# Side-chain substitutions in a minibinder against a sigma-70 factor

An arginine projecting from one target helix stood out at the binding site, where it accepted nonpolar contact, formed hydrogen bonds and made a salt bridge with the starting binder. The target was a DNA-directed RNA polymerase sigma-70 factor from Alphaproteobacteria, and the binder was a 77-residue miniprotein with three helices.

Target sequence: MSDQFADDIIAFLPNLRRFAISLCRSPDTADDLVQITVERAFAARHQFTPDTRLDAWLFRILRNAWIDMTRRTKTRGTQIDIDDAPEAKTVDGTQVTETSLMLTAAKQAIDTLPEEQRDVILLICAEELSYKEASEVLGTPIGTVMSRLSRARLAIAKKLGINPKPARSSGSQGDS

Starting binder sequence: MTKEEKLKEIQKELKKLHKEGKIDVSEVRLLLHNFAALFGGIDNLKEIDFDFEELVKEDKKKAEKSFDKVIEKAKKN

Co-folded model of the target and the binder:
Amino acid sequence: MSDQFADDIIAFLPNLRRFAISLCRSPDTADDLVQITVERAFAARHQFTPDTRLDAWLFRILRNAWIDMTRRTKTRGTQIDIDDAPEAKTVDGTQVTETSLMLTAAKQAIDTLPEEQRDVILLICAEELSYKEASEVLGTPIGTVMSRLSRARLAIAKKLGINPKPARSSGSQGDS
Amino acid sequence: MTKEEKLKEIQKELKKLHKEGKIDVSEVRLLLHNFAALFGGIDNLKEIDFDFEELVKEDKKKAEKSFDKVIEKAKKN
Repeated sequence: MSDQFADDIIAFLPNLRRFAISLCRSPDTADDLVQITVERAFAARHQFTPDTRLDAWLFRILRNAWIDMTRRTKTRGTQIDIDDAPEAKTVDGTQVTETSLMLTAAKQAIDTLPEEQRDVILLICAEELSYKEASEVLGTPIGTVMSRLSRARLAIAKKLGINPKPARSSGSQGDS
Repeated sequence: MTKEEKLKEIQKELKKLHKEGKIDVSEVRLLLHNFAALFGGIDNLKEIDFDFEELVKEDKKKAEKSFDKVIEKAKKN
């Protein structure tokens, strides 16, 4: 008997783990966080509204679980000293082209973004959440989400040596 | 080269990297989204002619193989 809810969560586990790693900066902690997230999702499955995005709901659960984890540990493991970033540059055998160099530089720029900017760009660009959905996941005002995305893109453009084109807007920046 | 041609080259390279197992579909979206914005001011991937569905399908199969234990525990719901 197929469980579509479970199948959908399985398909999304890599996305959850990527976001968890971005939050925790520790693979072991991130794996714990993903496990907790899945357990909570199943326990609360009756609260999920089927006409809404499951992935946004899961990200919210994940972030709430992260907040719970950090408050239970009473601020041990301050985030500033957890930057134990793996310097695994496992790229080899790849032909070097201008395009491959640009992609590598973009990935490096994203990896070095401040945490709050990286969280926003992952949710909006990688996971296609709306600004409102990302605001709800992160617990951050929507205007702040928008400004963090803008700063993240500017940092990427600077790393790539590109003068960024303005985002398509209807003239007014009333929500910045 | 035109900005549309540059984006097509990026799309080709991203598909290659995905086929090689070096990136997943979320990374493809992330990189393509930002290059479309940087080159063309395009902030909506729906305006880009790129078929994500095949990549999503491939990534789903990988996830199913990788997370069996997590799902077994969660099914106790």

All structures and effects came from computational predictions and comparisons between them, and none was measured.

The arginine, target Arg153, met binder helix 2 and the following loop. Helix 2 also covered a hydrophobic surface that included target Leu103, Ile110 and Leu160. Helix 1 lay beside target Thr99 and Leu103, and helix 3 faced the target's N-terminal helices. Each trial was made on, and compared with, the best design up to that point, called the working design.

## Trial 1: S26R and E27A

In binder helix 2, Ser26 hydrogen-bonded to target Asn15 and Glu127, and Glu27 formed a salt bridge with target Arg18. The verdict on S26R with E27A was reduced predicted binding, and both were discarded.

Arg26 paired with target Glu127 and touched Ala126, but sat near the positive charge of target Arg18, while Ala27 made no lasting contact. Binder His33 also lost its hydrogen bond to target Arg153. Removing an acid and adding a base beside Arg18 probably hurt, although the two effects were not separated.

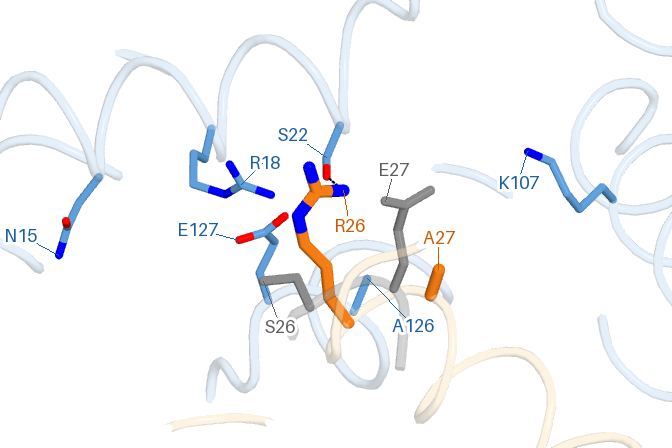
S26R and E27A, with old side chains in gray, new ones in orange, and target residues including Asn15, Arg18 and Glu127 in blue. These views use one predicted model apiece and draw its polar contacts as dashes; the discussion ignores those that don't recur across predictions.

## Trial 2: I42V

Binder Ile42, in the loop after helix 2, had no persistent target contact. For I42V, the predicted result was parity with the working design, which was retained. Valine likewise stayed clear of the target, so losing a methyl group probably mattered little.

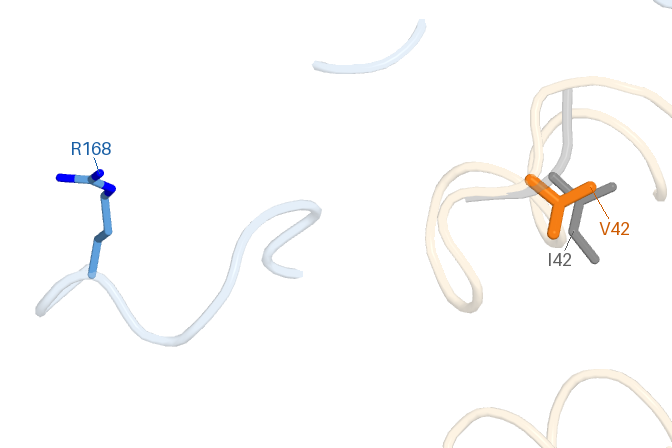
I42V with target Arg168.

## Trial 3: K60I

Lys60 in binder helix 3 rested against target Ala11. Variant K60I behaved in the model much like the working design and was not kept. Isoleucine also touched Ala11, suggesting that this contact needed only aliphatic carbon. Elsewhere, hydrogen bonds were both gained and lost.

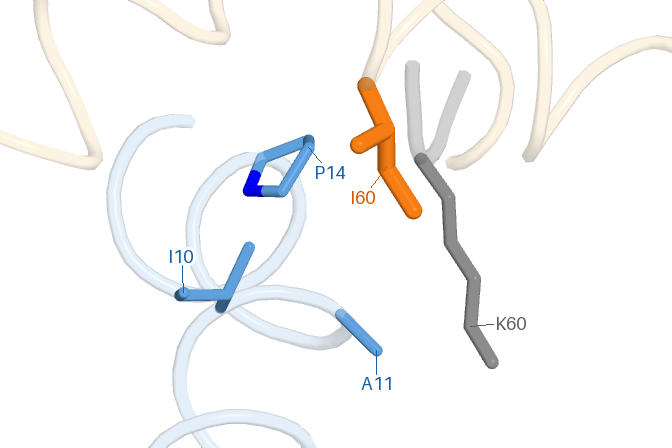
K60I with target Ile10, Ala11 and Pro14.

## Trial 4: I10M and A37F

Binder Ile10 in helix 1 grazed target Thr99 and Leu103, and binder Ala37 in helix 2 lay against target Arg153. I10M with A37F gave essentially no change in predicted binding, and neither was adopted. Met10 settled against target Thr99, Met102 and Leu103, while Phe37 stayed on Arg153. The extra bulk was accommodated without evident benefit.

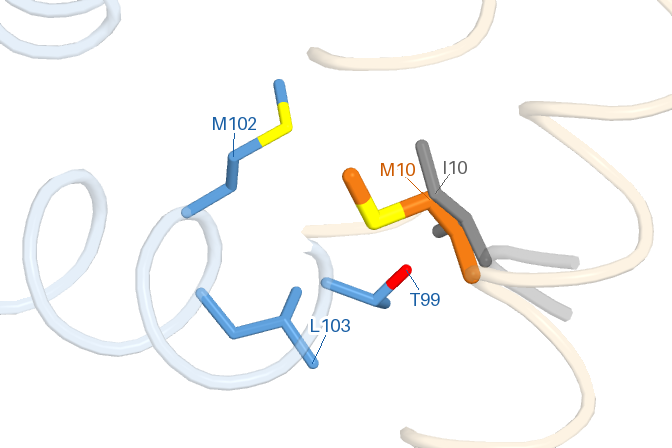
I10M with target Thr99, Met102 and Leu103.

## Trial 5: H33S and L45F

Binder His33 in helix 2 touched target Cys125 and hydrogen-bonded to target Arg153, while binder loop residue Leu45 skimmed target Glu128. With H33S and L45F, modelled target engagement was comparable to that of the working design, which stood.

Ser33 kept the hydrogen bond but lost Cys125, and Phe45 met Glu128 more fully. A small polar residue may have sufficed at position 33, or the two substitutions may have offset each other.

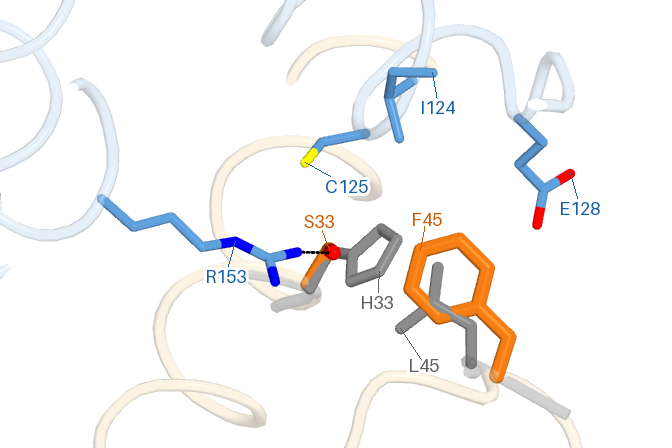
H33S and L45F with target Cys125, Glu128 and Arg153.

## Trial 6: L30M

Leu30 in binder helix 2 sat among target Ile110, Ile121, Leu122 and Ala126. For L30M, the predicted binding verdict was neutral, and leucine stayed. Methionine exchanged target Leu122 for Cys125 and kept the other partners, as might be expected of a flexible hydrophobic residue of similar size.

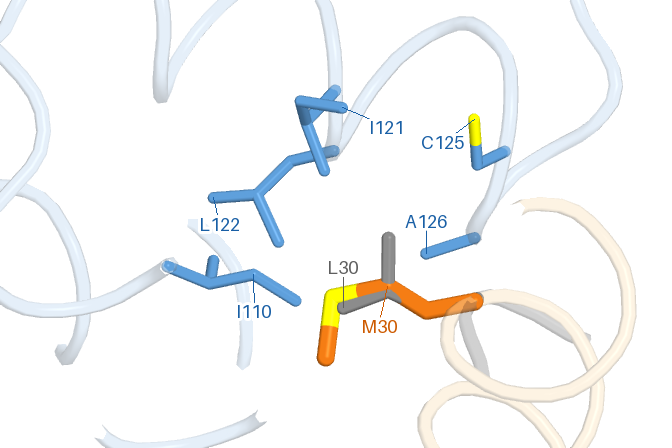
L30M with target Ile110, Ile121, Leu122, Cys125 and Ala126.

## Trial 7: N34T and V70Y

Binder Asn34 in helix 2 hydrogen-bonded to target Arg153, and binder Val70 in helix 3 touched target Val38. The verdict on N34T with V70Y was improved predicted binding, and both entered the working design.

Thr34 gave up the hydrogen bond for contact with target Ile156. Tyr70 reached target Leu13, Val34 and Gln35 and hydrogen-bonded to target Asp31. Threonine's methyl group plausibly suited its nonpolar neighbor, while tyrosine offered a broad ring with a polar tip. Neither was tested alone, so the gain belonged to the pair.

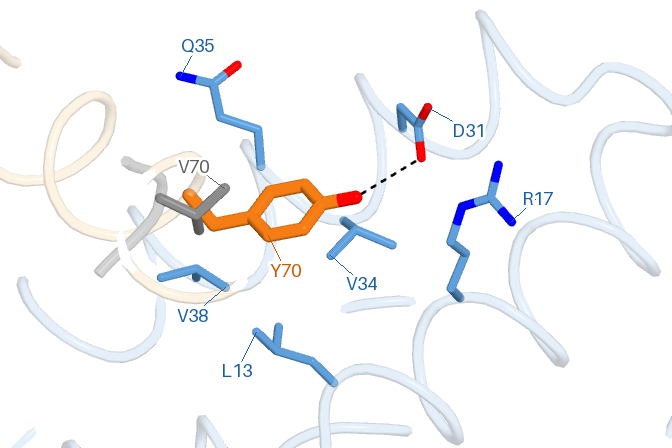
V70Y with target Leu13, Asp31, Val34, Gln35 and Val38.

## Trial 8: L17V and K22R

Binder Leu17 in helix 1 and Lys22 in the next loop made only glancing contact with target Leu103 and Lys107, respectively. For L17V with K22R, computed binding was on a par with the working design, and neither was kept. Val17 had no consistent partner and Arg22 merely brushed target Thr90, suggesting that both positions were peripheral.

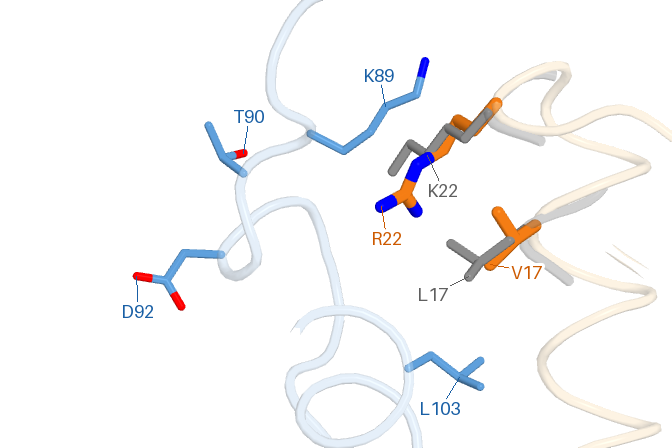
K22R and L17V with target Lys89, Thr90, Asp92 and Leu103.

## Trial 9: K16H and K60W

Binder Lys16 in helix 1 lightly touched target Thr94, and binder Lys60 lay on target Ala11. The variant carrying K16H and K60W behaved as a compromised binder in the prediction and was dropped.

His16 grazed target Gln95, while Trp60 left Ala11 for target Ile10, Leu13 and Pro14. Helix 3 gained other contacts too, so the contacts did not explain the loss. Since isoleucine had been tolerated at position 60, tryptophan's bulk was one possible cause, but K16H could not be excluded.

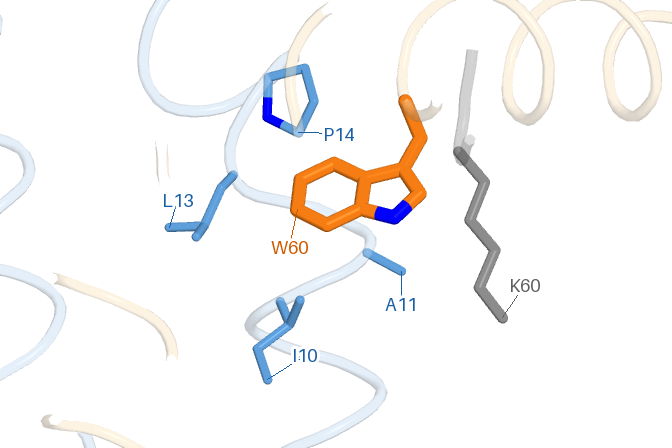
K60W with target Ile10, Ala11, Leu13 and Pro14.

## Trial 10: L14V and K73L

Binder Leu14 in helix 1 contacted target Leu103, and binder Lys73 in helix 3 contacted target Gln35. L14V with K73L left predicted binding about the same and was not carried forward. Both new residues kept those partners, and Leu73 added target Glu39. Leucine probably had little to gain between such polar side chains.

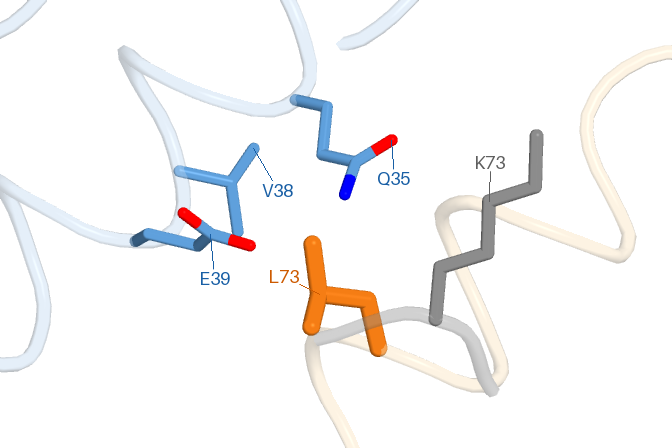
K73L with target Gln35, Val38 and Glu39, the old binder superimposed on the new pose.

## Trial 11: L31D and E64V

Binder Leu31 in helix 2 leaned on target Leu103 and Lys107, and binder Glu64 in helix 3 on target Ile10. Predicted engagement after L31D and E64V was comparable to that of the working design, which was retained.

The new aspartate still touched Leu103, while Val64 scarcely reached target Ile10. Tolerance of a charge suggested that binder position 31 lay at the partly exposed rim of the hydrophobic surface.

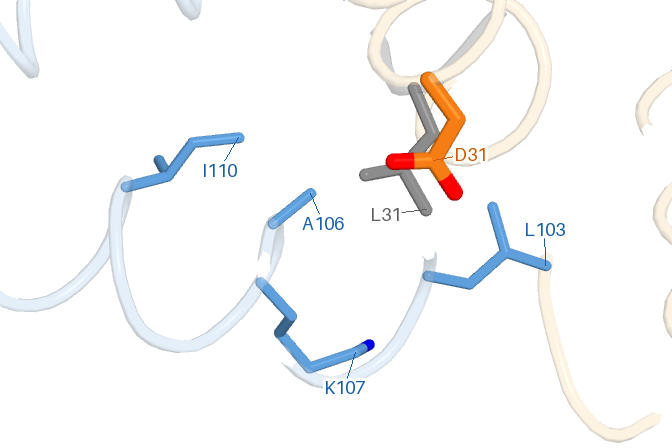
L31D with target Leu103, Ala106, Lys107 and Ile110.

## Trial 12: D24N

Binder Asp24, in the loop before helix 2, formed a salt bridge with target Arg18. For D24N, the computed verdict was neutral, and aspartate stayed. Asn24 lost the bridge and only skimmed target Pro14 and Arg18. Binder Glu27 remained and may have been a sufficient partner for the arginine.

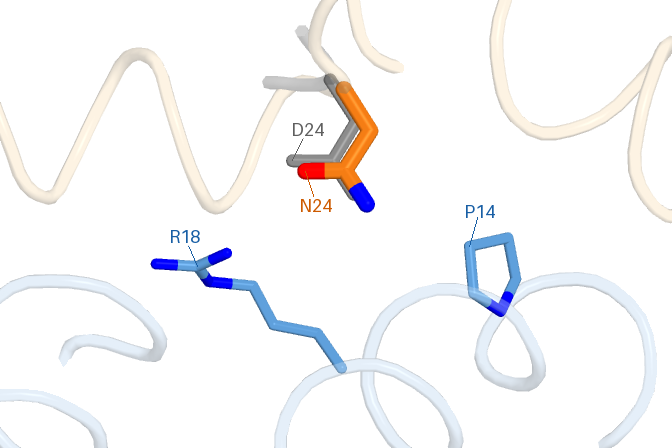
D24N with target Pro14 and Arg18.

## Trial 13: H33Y and T34M

In the working design, binder His33 touched target Cys125 and binder Thr34 touched target Ile156. The verdict on H33Y with T34M was reduced predicted binding, and the pair was rejected.

Both contacts survived, Tyr33 added a hydrogen bond to target Glu128, and Met34 reached target Ala106. However, binder Leu31 and Leu38 lost contact with target Leu103 and Arg153, respectively. Larger residues at these adjacent positions may have disturbed the seating of helix 2, consistent with the earlier tolerance of the smaller Ser33.

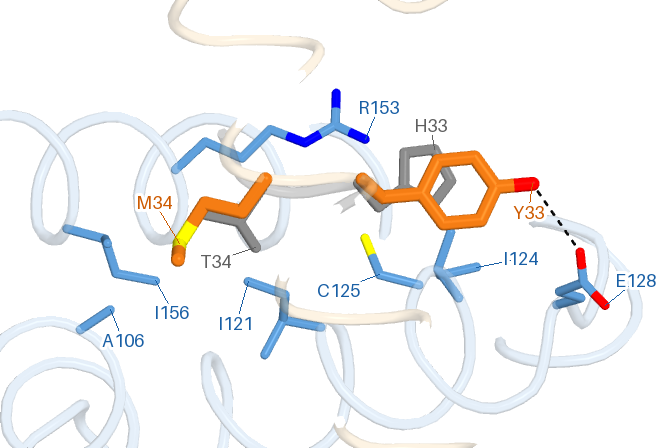
H33Y and T34M with target Ala106, Cys125, Glu128, Arg153 and Ile156.

## Trial 14: L38K

Leu38, near the end of binder helix 2, nestled against target Arg153 and Ala157. For L38K, the predicted result was a large loss relative to the working design, so leucine was retained.

Lys38 touched target Ile162 instead, and binder Leu31, Thr34 and Ala37 lost their contacts with target Leu103, Ile156 and Arg153, respectively. A positive charge in a mostly nonpolar site beside an arginine probably loosened much of the helix.

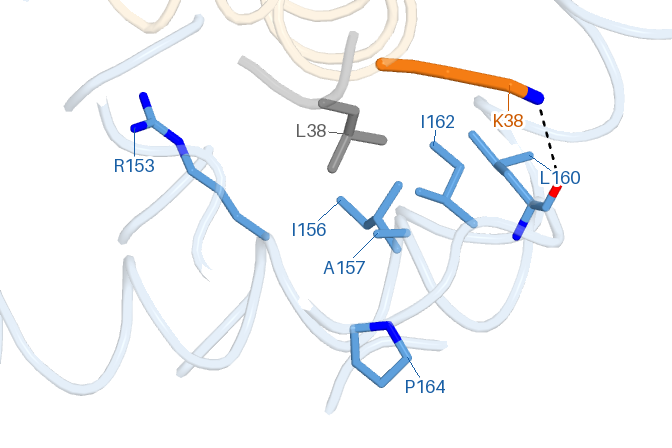
L38K with target Arg153, Ile156, Ala157, Leu160 and Ile162.

## Trial 15: G40L

Gly40, at the end of binder helix 2, had no stable target contact. Variant G40L behaved as an improved binder in the model and became the working design.

Leu40 itself only grazed target Lys165, but binder Leu38 gained a backbone-to-backbone hydrogen bond with that residue, and binder Ile71 regained contact with target Ile10. The benefit was probably indirect: replacing flexible glycine may have steadied the helix end against the target loop.

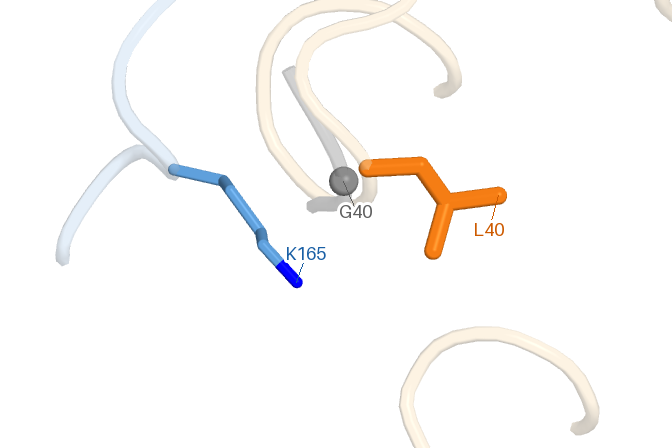
G40L with target Lys165.

## Trial 16: E47D

Binder loop residue Glu47 made marginal contact with target Arg168. E47D produced no appreciable change in predicted binding and was not kept. The shorter aspartate lost that contact, which had probably contributed little. Binder Tyr70 and Lys73 also lost some contacts without evident cost.

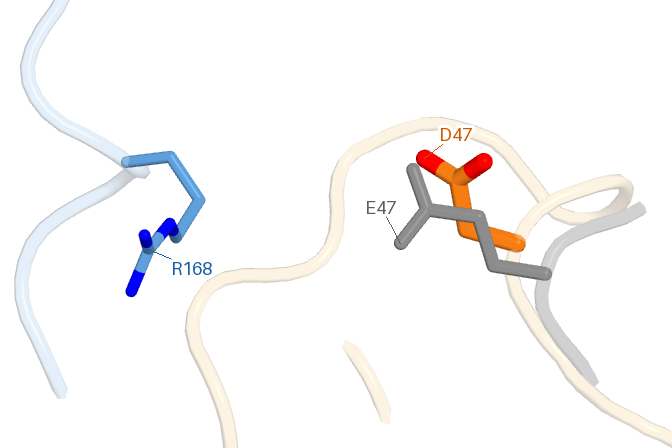
E47D with target Arg168.

## Trial 17: A74V

Ala74 in binder helix 3 lay against target Val38 and Glu39. With A74V, modelled engagement was comparable to that of the working design, and alanine stayed. Valine contacted target Phe42 instead, while binder Lys73 lost target Gln35 and binder Asn77 lost a hydrogen bond to target Glu39. The exchange appeared roughly even.

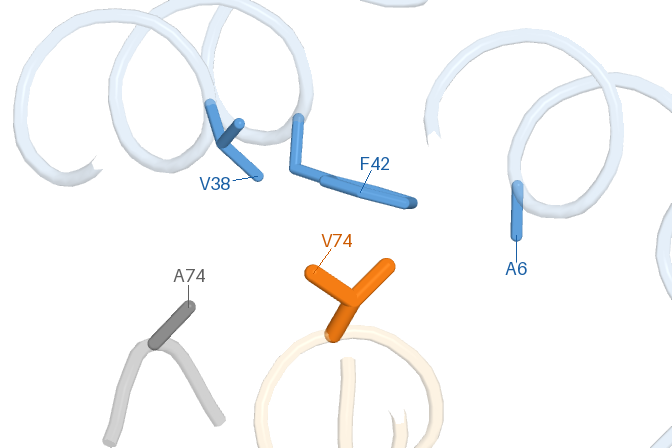
A74V with target Ala6, Val38 and Phe42, the old binder superimposed on the new pose.

## The final design: N34T, G40L and V70Y

The best design overall carried N34T, G40L and V70Y. It was predicted to bind far better than the starting design, and its interface was modelled with confidence.

Final binder sequence: MTKEEKLKEIQKELKKLHKEGKIDVSEVRLLLHTFAALFLGIDNLKEIDFDFEELVKEDKKKAEKSFDKYIEKAKKN

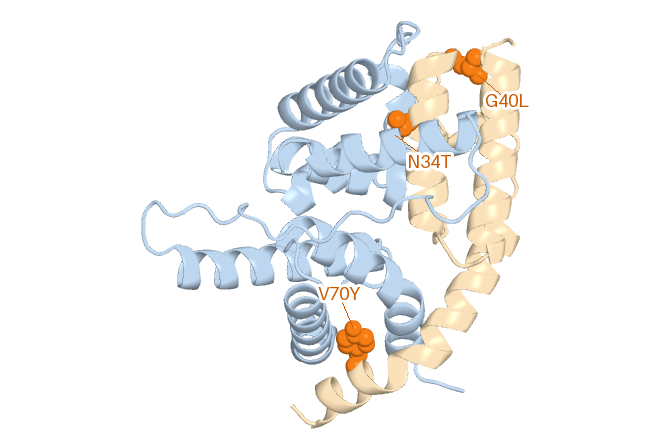
The final complex, with the target in pale blue, the binder in pale orange, and the side chains from N34T, G40L and V70Y as orange spheres.

## What the predictions favored

Binder helix 2 carried the core of the interface. The predictions favored hydrophobic side chains there: leucine or methionine at position 30, against target Ile110 and Ile121, and leucine at position 38, against target Arg153 and Ala157. Binder Phe35 covered the surface around target Met102, Leu103 and Leu160, but was never varied. Modestly sized residues suited positions 33 and 34, and leucine was preferred to glycine at position 40, possibly for its effect on the backbone.

On binder helix 3, Tyr70 combined nonpolar contact with a hydrogen bond to target Asp31 and was favored together with Thr34. Near target Arg18, the models were consistent with keeping an acid at binder position 27 and a small polar residue at 26, whereas the charge at 24 was dispensable.

The clearest substitution to avoid was lysine at binder position 38. The predictions also disfavored a shift toward positive charge beside target Arg18, joint enlargement of binder positions 33 and 34, and K16H combined with K60W. Additional side-chain contacts alone were an unreliable guide to better predicted binding.